The target is the inhibitor of dGTPase from Escherichia phage T7.

Target sequence: MGRLYSGNLAAFKAATNKLFQLDLAVIYDDWYDAYTRKDCIRLRIEDRSGNLIDTSTFYHHDEDVLFNMCTDWLNHMYDQLKDWK

Starting minibinder sequence: HRSLAEVEELVRAYFEENRDEFRRLFAENGLSDERLEAVVRKAIDFLESYQRGSSRVYLSPDDNEAEWEVFFQMVFAVKRVLKQ

Modelled complex:
Amino acid sequence: MGRLYSGNLAAFKAATNKLFQLDLAVIYDDWYDAYTRKDCIRLRIEDRSGNLIDTSTFYHHDEDVLFNMCTDWLNHMYDQLKDWK
Amino acid sequence: HRSLAEVEELVRAYFEENRDEFRRLFAENGLSDERLEAVVRKAIDFLESYQRGSSRVYLSPDDNEAEWEVFFQMVFAVKRVLKQ
């Protein structure tokens, strides 16, 4: 398992799994903005009926930093949502 | 932009380098080889869409953790090649 993991992916996995424990889904979109030369990721959190809970979009030229920003946001969302069940 | 066949070739090369580990991970989670092939197809489709400027994946509690872990391992490895 460790050979197939980067630390960034492991952290992202852990954050999404926490939202799965709340029975929420994560929509992951990515693209590259050639004009700004930044990687872009949009995350959407939805309930299982498809209702939007929240969304955020992140931009960065460093892919590892970008992925960490996504992970931090997912962890923040878990902390806010865990008490609403 | 790389052709669909070229994207598939890159994904399958990475998969072959890691085949035993991915199959072991799937077996440990009770997942079949057919499920693993479906994940490989999903990664190929995602990367082709990424080249066209729009790619999306739905991650939900219905998916096994091993499935989308293998998905992202392949996507990250190949995406770095596609950006060169």

All structures here are computed rather than measured, as is every verdict on whether a swap strengthens, weakens or maintains binding.

## Design 1: Y58R

Binder Y58 lies on the binder's strand, resting against target A25 and I27. Swapping it for arginine is predicted to stabilize the complex, and this design becomes the current lead, on which further swaps are made. R58 still touches target I27 and adds a salt bridge to target E46. A flexible, positive side chain probably suits this spot beside an acid better than an aromatic ring does.

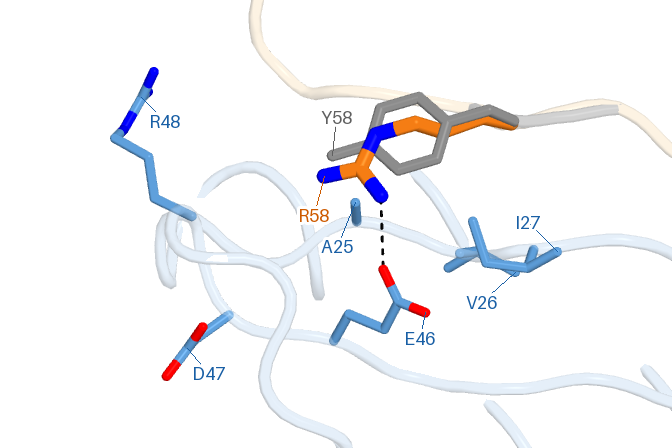
Y58R beside target A25, I27 and E46, with the old side chain gray, the new one orange and target residues blue. Here and below, any dashes link polar atoms that lie close in one sampled model; the description keeps to bonds found in a majority of the models.

## Design 2: S60T

Binder S60, in the loop after the strand, only grazes target F20 and A25. Threonine here is expected to hurt, and the current lead stands. T60 settles against target A25, but binder P61 loses that contact, and binder E65 and K83 lose salt bridges to target K13 and E63. The added methyl group may nudge the binder's position.

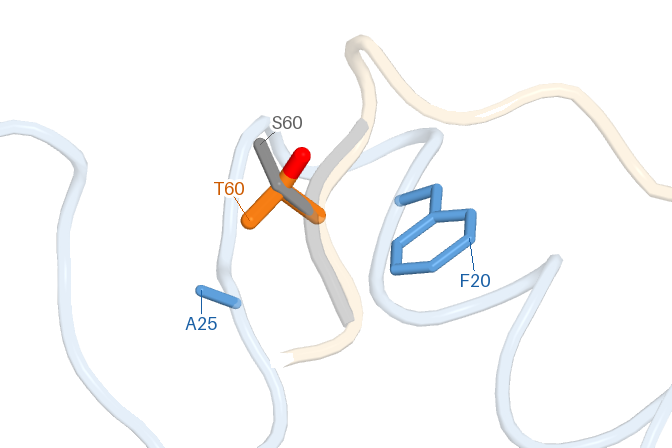
S60T near target F20 and A25.

## Design 3: S55G/S60T

The same threonine swap now accompanies glycine in place of binder S55, a strand residue hydrogen-bonded to the backbone of target D30. The pair is predicted to stabilize the complex, and both swaps enter the current lead.

G55 keeps the backbone-to-backbone bond, T60 makes only glancing contact, and binder S54 now meets target W31. Since only S55G separates this design from Design 2, the glycine accounts for the difference. Removing the side chain may let this end of the strand fit more comfortably.

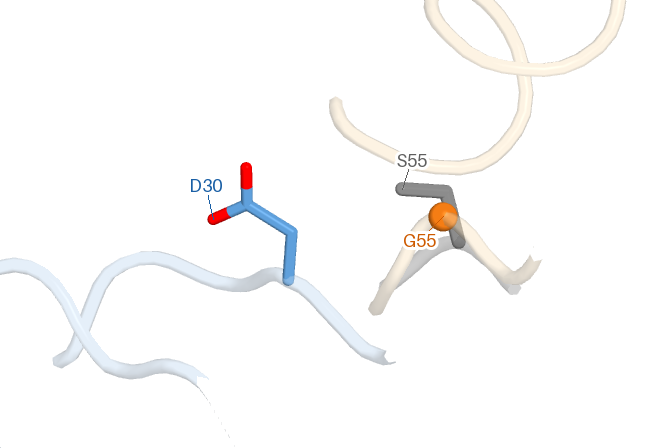
S55G beside target D30.

## Design 4: R56K/V57W/T60M

Binder R56 touches target I27 and forms a salt bridge with target D29, binder V57 lies against target Y28, and binder T60 skims the surface. Together the swaps are predicted to destabilize the complex, so none is kept. K56 retains the salt bridge but leaves target I27, while W57 bonds to the backbone of target Y28 without packing against that residue. Poorer packing along the strand is a likely cause, though no single swap can be blamed.

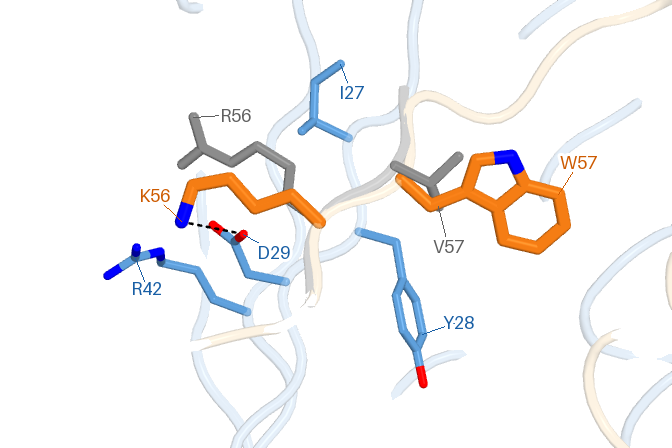
R56K and V57W with target I27, Y28, D29 and R42.

## Design 5: L59F

Binder L59 nestles among target F12, T16, F20 and V26. Phenylalanine leaves predicted stability about the same, and leucine stays. F59 keeps the backbone bond to target V26, but its side chain packs only against target F20. New contacts elsewhere, including binder Y50 with target Y32, may offset the loss.

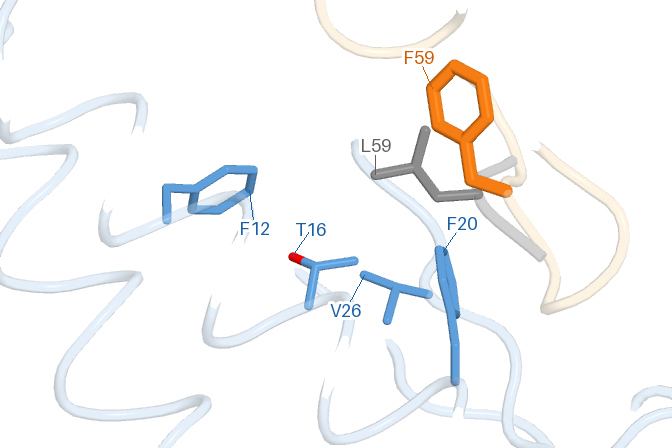
L59F among target F12, T16, F20 and V26.

## Design 6: G55N/W68N/F72Y

Binder G55 pairs with the backbone of target D30. On the binder's third helix, W68 covers target K13, T16 and F20, and F72 meets target L9, F12 and Y28. This combination is expected to hurt greatly and is discarded. No reliable bound structure emerges, so new contacts cannot be described. Putting polar groups against a largely hydrophobic patch is a plausible cause, although the swap at position 55 may also contribute.

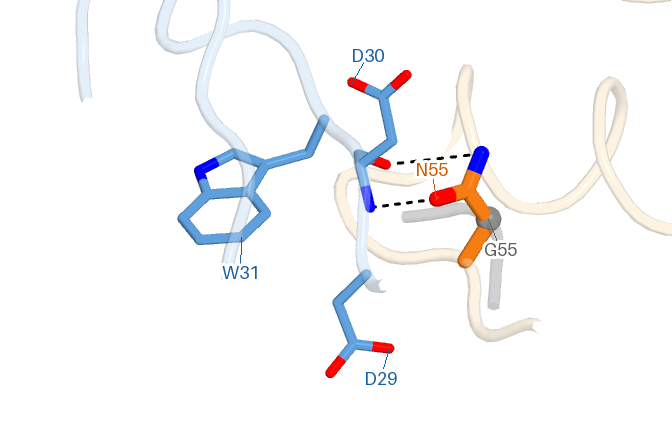
G55N with target D29, D30 and W31.

## Design 7: G55A/Q73R

Binder G55 bonds to target D30 through its backbone, and binder Q73, on the third helix, touches target L4. The swaps are expected neither to help nor to hurt, leaving the current lead in place. A55 preserves the backbone bond, suggesting there is room for a methyl group. R73 reaches target Y5 but also approaches target R3, so charge repulsion may cancel any gain in packing.

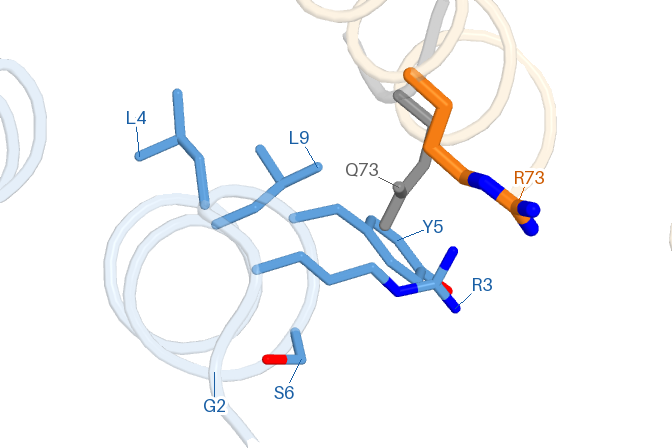
Q73R near target R3, L4, Y5 and L9.

## Design 8: D62W

Binder D62, a loop residue, forms a salt bridge with target R48. Tryptophan in its place is predicted to destabilize the complex and is not adopted. W62 finds no lasting partner, while binder L59 and F72 lose contact with target F20 and F12, respectively. Besides removing the charge, the bulky ring may disturb packing beyond the loop.

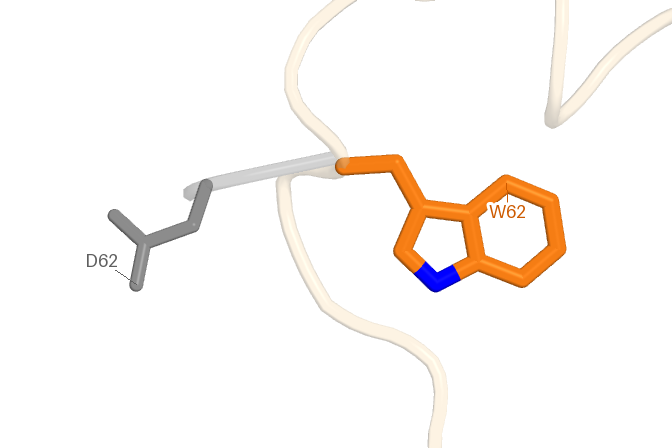
D62W, with the old binder laid onto the new pose and no target residue near enough to draw.

## Design 9: F22L/T60L/R80Y

Binder F22, on the first helix, brushes target L4, and binder T60 grazes target F20 and A25. On the third helix, binder R80 forms a salt bridge with target E63. The swaps are expected to hurt slightly and are left behind. Neither leucine gains a firm contact, and Y80 lies against target M1 and R3. Losing the salt bridge may cost a little more than the new packing returns, but the effects cannot be separated.

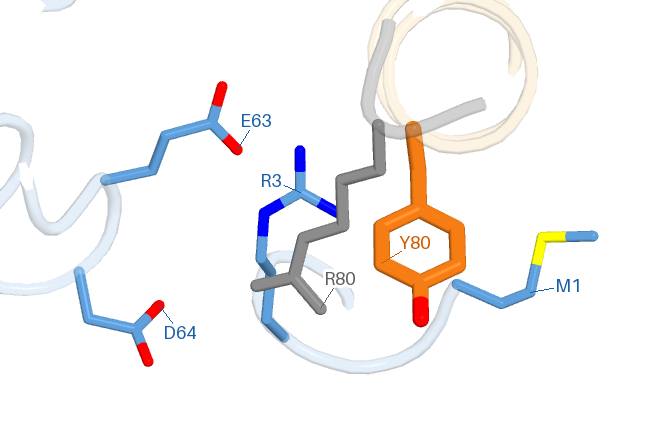
R80Y with target M1, R3, E63 and D64.

## Design 10: G55Y/R56H/R58K

Along the binder's strand, G55 bonds to the backbone of target D30, while R56 and R58 pair with target D29 and E46. These swaps are predicted to destabilize the complex severely, and the current lead stands. K58 keeps its salt bridge, but H56 loses the one to target D29, and Y55 loses the backbone bond. The contacts thus point toward positions 55 and 56, where a large tyrosine may pry the strands apart.

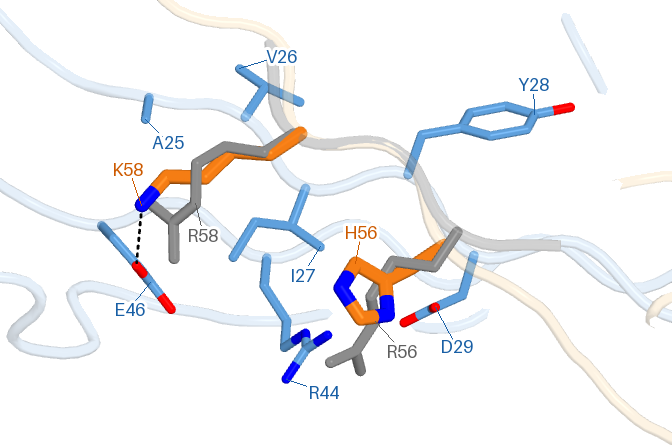
R56H and R58K facing target I27, D29, R44 and E46.

## Design 11: E65D/Q73R

Binder E65, early in the third helix, touches target K13 and hydrogen-bonds to target N17; binder Q73 touches target L4. Predicted stability hardly moves, and neither swap is retained. D65 still reaches both partners, which may explain why a shorter acid is tolerated. R73 makes no persistent contact this time.

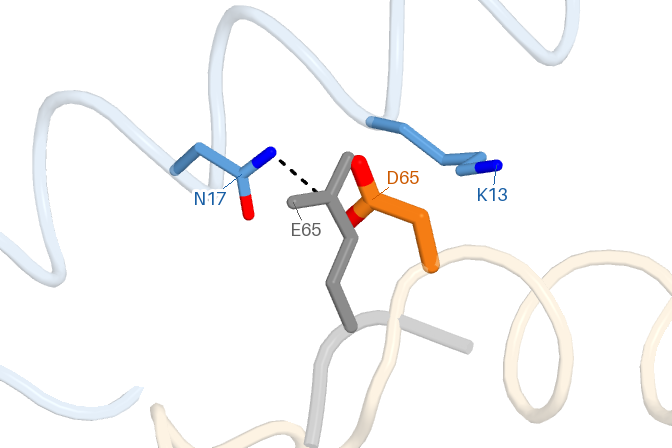
E65D beside target K13 and N17.

## Design 12: G55A/R80K

Binder G55 supplies a backbone bond to target D30, and binder R80 a salt bridge to target E63. With alanine and lysine, the complex is expected to be about as stable as before, so the current lead is unchanged. Both interactions survive, probably because one residue remains small and the other positive.

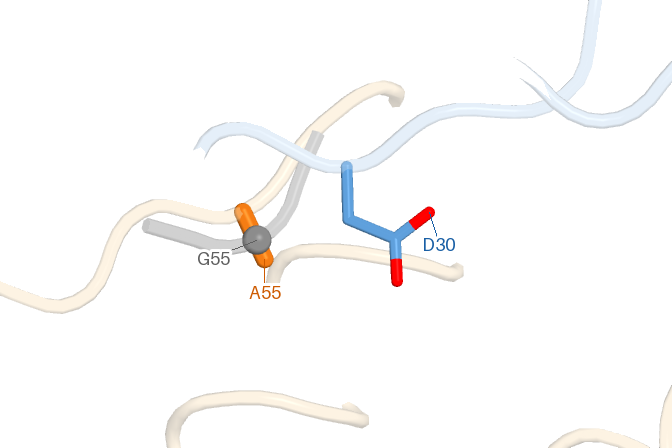
G55A next to target D30.

## Design 13: G55N/T60E/E65W

In the current lead, G55 pairs with target D30, T60 skims target F20 and A25, and E65 meets target K13 and N17. Replacing all three is expected to hurt, and the design is set aside.

W65 spreads across target F12, K13, T16 and F20, while binder L59 loses its hold on target F12 and T16. N55 bonds to target D29 instead of D30, and E60 remains peripheral. Altered strand pairing, or competition between the tryptophan and leucine, could outweigh the added contacts.

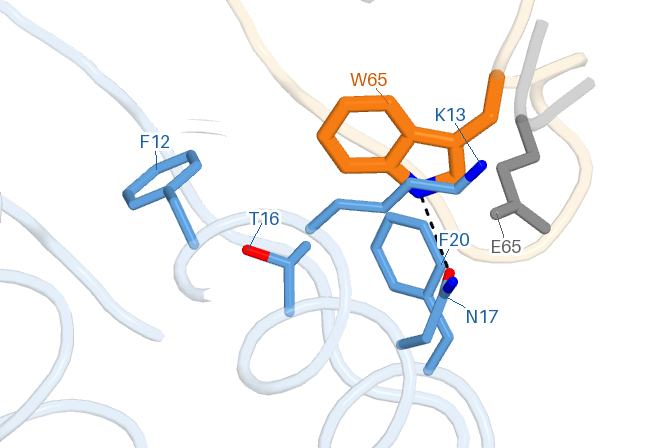
E65W with target F12, K13, T16, N17 and F20.

## Design 14: E65Q/F72I

Binder E65 contacts target K13 and N17, and binder F72 sits among target L9, F12 and Y28. The two swaps are predicted to destabilize the complex and are dropped. Q65 reproduces the old contacts, whereas I72 does not reach target F12, and binder L59 loses that partner too. The missing aromatic ring is the likelier cause, though it is not tested alone.

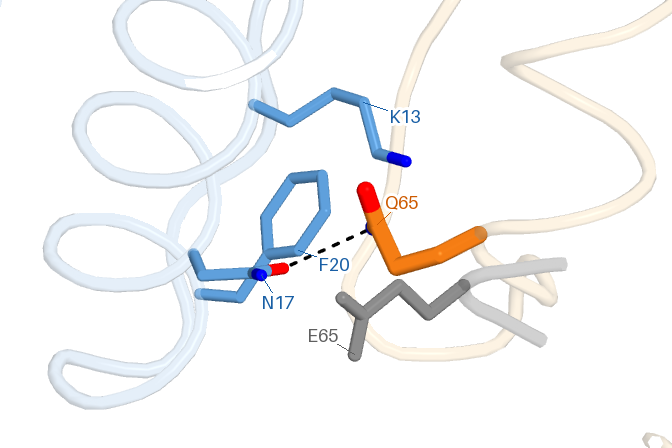
E65Q near target K13, N17 and F20.

## Design 15: S54G/V57I/W68I

Binder S54, just before the strand, touches target W31. Binder V57 lies against target Y28, and binder W68 covers target K13, T16 and F20. This set is predicted to stabilize the complex greatly, and all three swaps pass into the current lead.

G54 only brushes target D30 and W31. I57 keeps the packing and backbone bond with target Y28, I68 still meets target K13 and F20, and binder F76 gains target Y5. These contacts do not readily explain so large a gain. A more flexible loop or better-fitting hydrophobic side chains may contribute, but the credit belongs to the set.

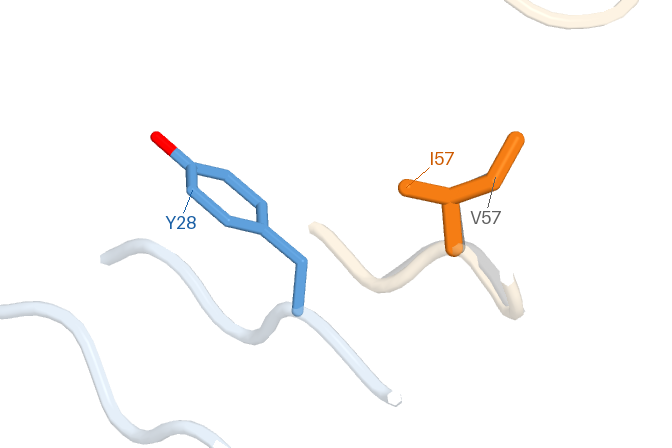
V57I against target Y28.

## Design 16: D62E/E65S/Q73R

In the new current lead, D62 has no steady partner, E65 grazes target K13 and N17, and Q73 grazes target L9. The swaps are expected to make little difference and are not carried forward. E62 forms a salt bridge with target R48, while S65 and R73 hydrogen-bond to target K13 and Y5. Such polar bonds may barely repay the cost of displacing water, and binder R80 also loses its own bond to target Y5.

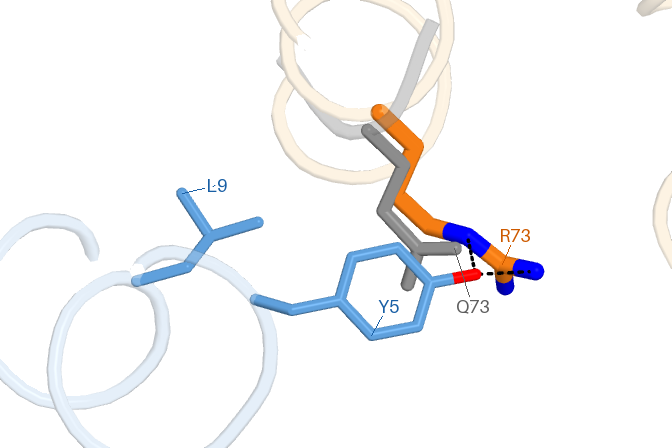
Q73R with target Y5 and L9.

## Design 17: R58V/P61A

Binder R58 lies over target A25 and I27 and pairs with target E46; binder P61, in the loop, touches target F20 and D23. No appreciable change in stability is predicted, and the current lead stays. V58 retains contact with target I27, and A61 with target F20. The salt bridge therefore appears dispensable in this setting, perhaps because valine's preference for strands compensates.

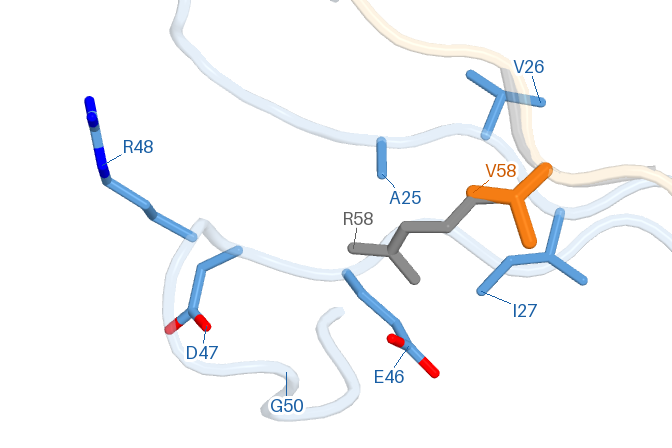
R58V beside target A25, I27 and E46.

## Design 18: P61F/E65N

Binder P61 rests on target F20 and D23, while binder E65 lightly touches target K13 and N17. Swapping both is predicted to destabilize the complex slightly, so neither change is kept. N65 touches target K13 and hydrogen-bonds to target N17, but F61 packs only against target F20. Losing proline's restraint on the loop might matter, although the tolerance of alanine in Design 17 suggests that ring bulk or the other swap is involved.

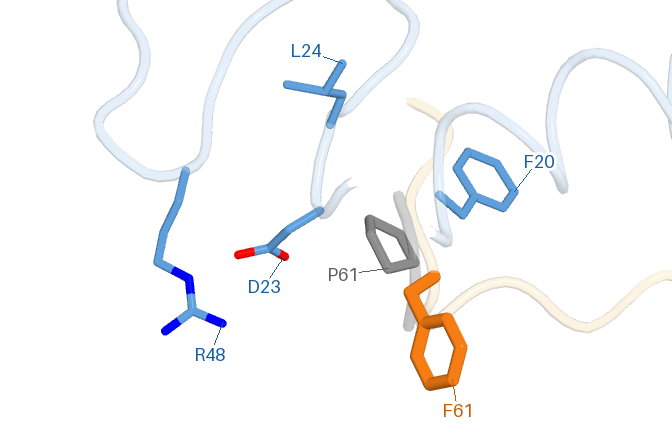
P61F with target F20, D23, L24 and R48.

## Design 19: G54H/T60F/E65Q

All three binder residues make only faint contacts: G54 with target D30 and W31, T60 with target F20 and A25, and E65 with target K13 and N17. The expected effect of the swaps is neutral, and the current lead is retained. H54 hydrogen-bonds to target D29 and touches target W31, F60 meets target A25, and Q65 stays loosely engaged. Binder F76 and R80 lose contact with target Y5, which may balance the gains.

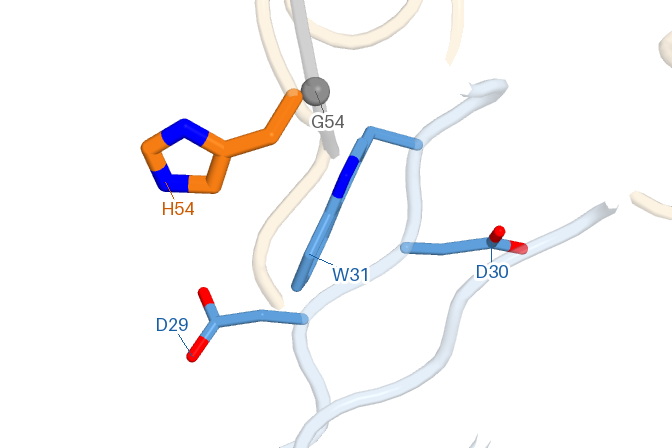
G54H near target D29, D30 and W31.

## The resulting binder

The best design overall is Design 15, which carries S54G/S55G/V57I/Y58R/S60T/W68I. Its complex is predicted to be far more stable than that of the starting binder.

Final sequence: HRSLAEVEELVRAYFEENRDEFRRLFAENGLSDERLEAVVRKAIDFLESYQRGGGRIRLTPDDNEAEIEVFFQMVFAVKRVLKQ

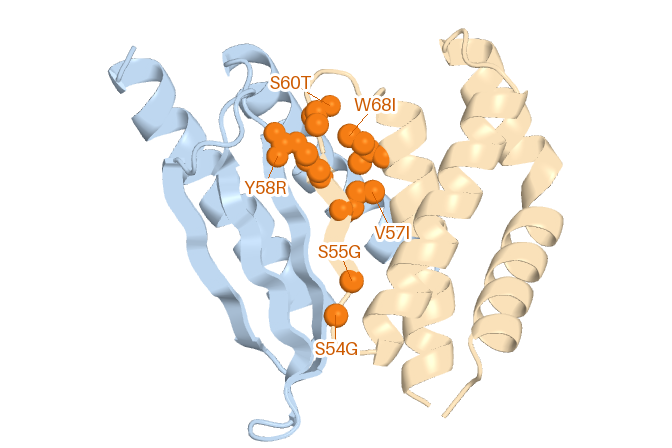
The whole final complex, with the target pale blue, the binder pale orange and side chains that differ from the start as orange spheres.

## What this target wants

The predictions favor a binder strand whose positions 55, 57 and 59 pair with the backbone of target D30, Y28 and V26. Position 55 does best when small, with glycine or alanine. Valine or isoleucine suits position 57, and leucine or phenylalanine suits 59. Binder R56 and R58 complement target D29 and E46, although valine at 58 is tolerated alongside P61A. Nearby, binder F46 and Y50, never varied, cover target Y28, D30 and W31.

On the third helix, the predictions favor hydrophobic side chains facing target L9, F12, F20 and Y28, with isoleucine at 68 in the best combination and phenylalanine at 72. Farther along, binder F76 meets target Y5 and F67, and binder K79 and K83 pair with the acidic patch of target D30, D39 and E63. Position 80 accepts arginine or lysine, while 65 and 73 tolerate other polar residues without a clear gain.

The predictions disfavor tryptophan at binder position 62, and threonine at 60 when introduced alone. They also disfavor designs with asparagine or tyrosine at 55, tryptophan at 57 or 65, added polarity at 68 and 72, or no ring at 72, though these warnings all come from combined swaps. Overall, they favor preserving the strand pairing and hydrophobic fit over adding contacts at the rim.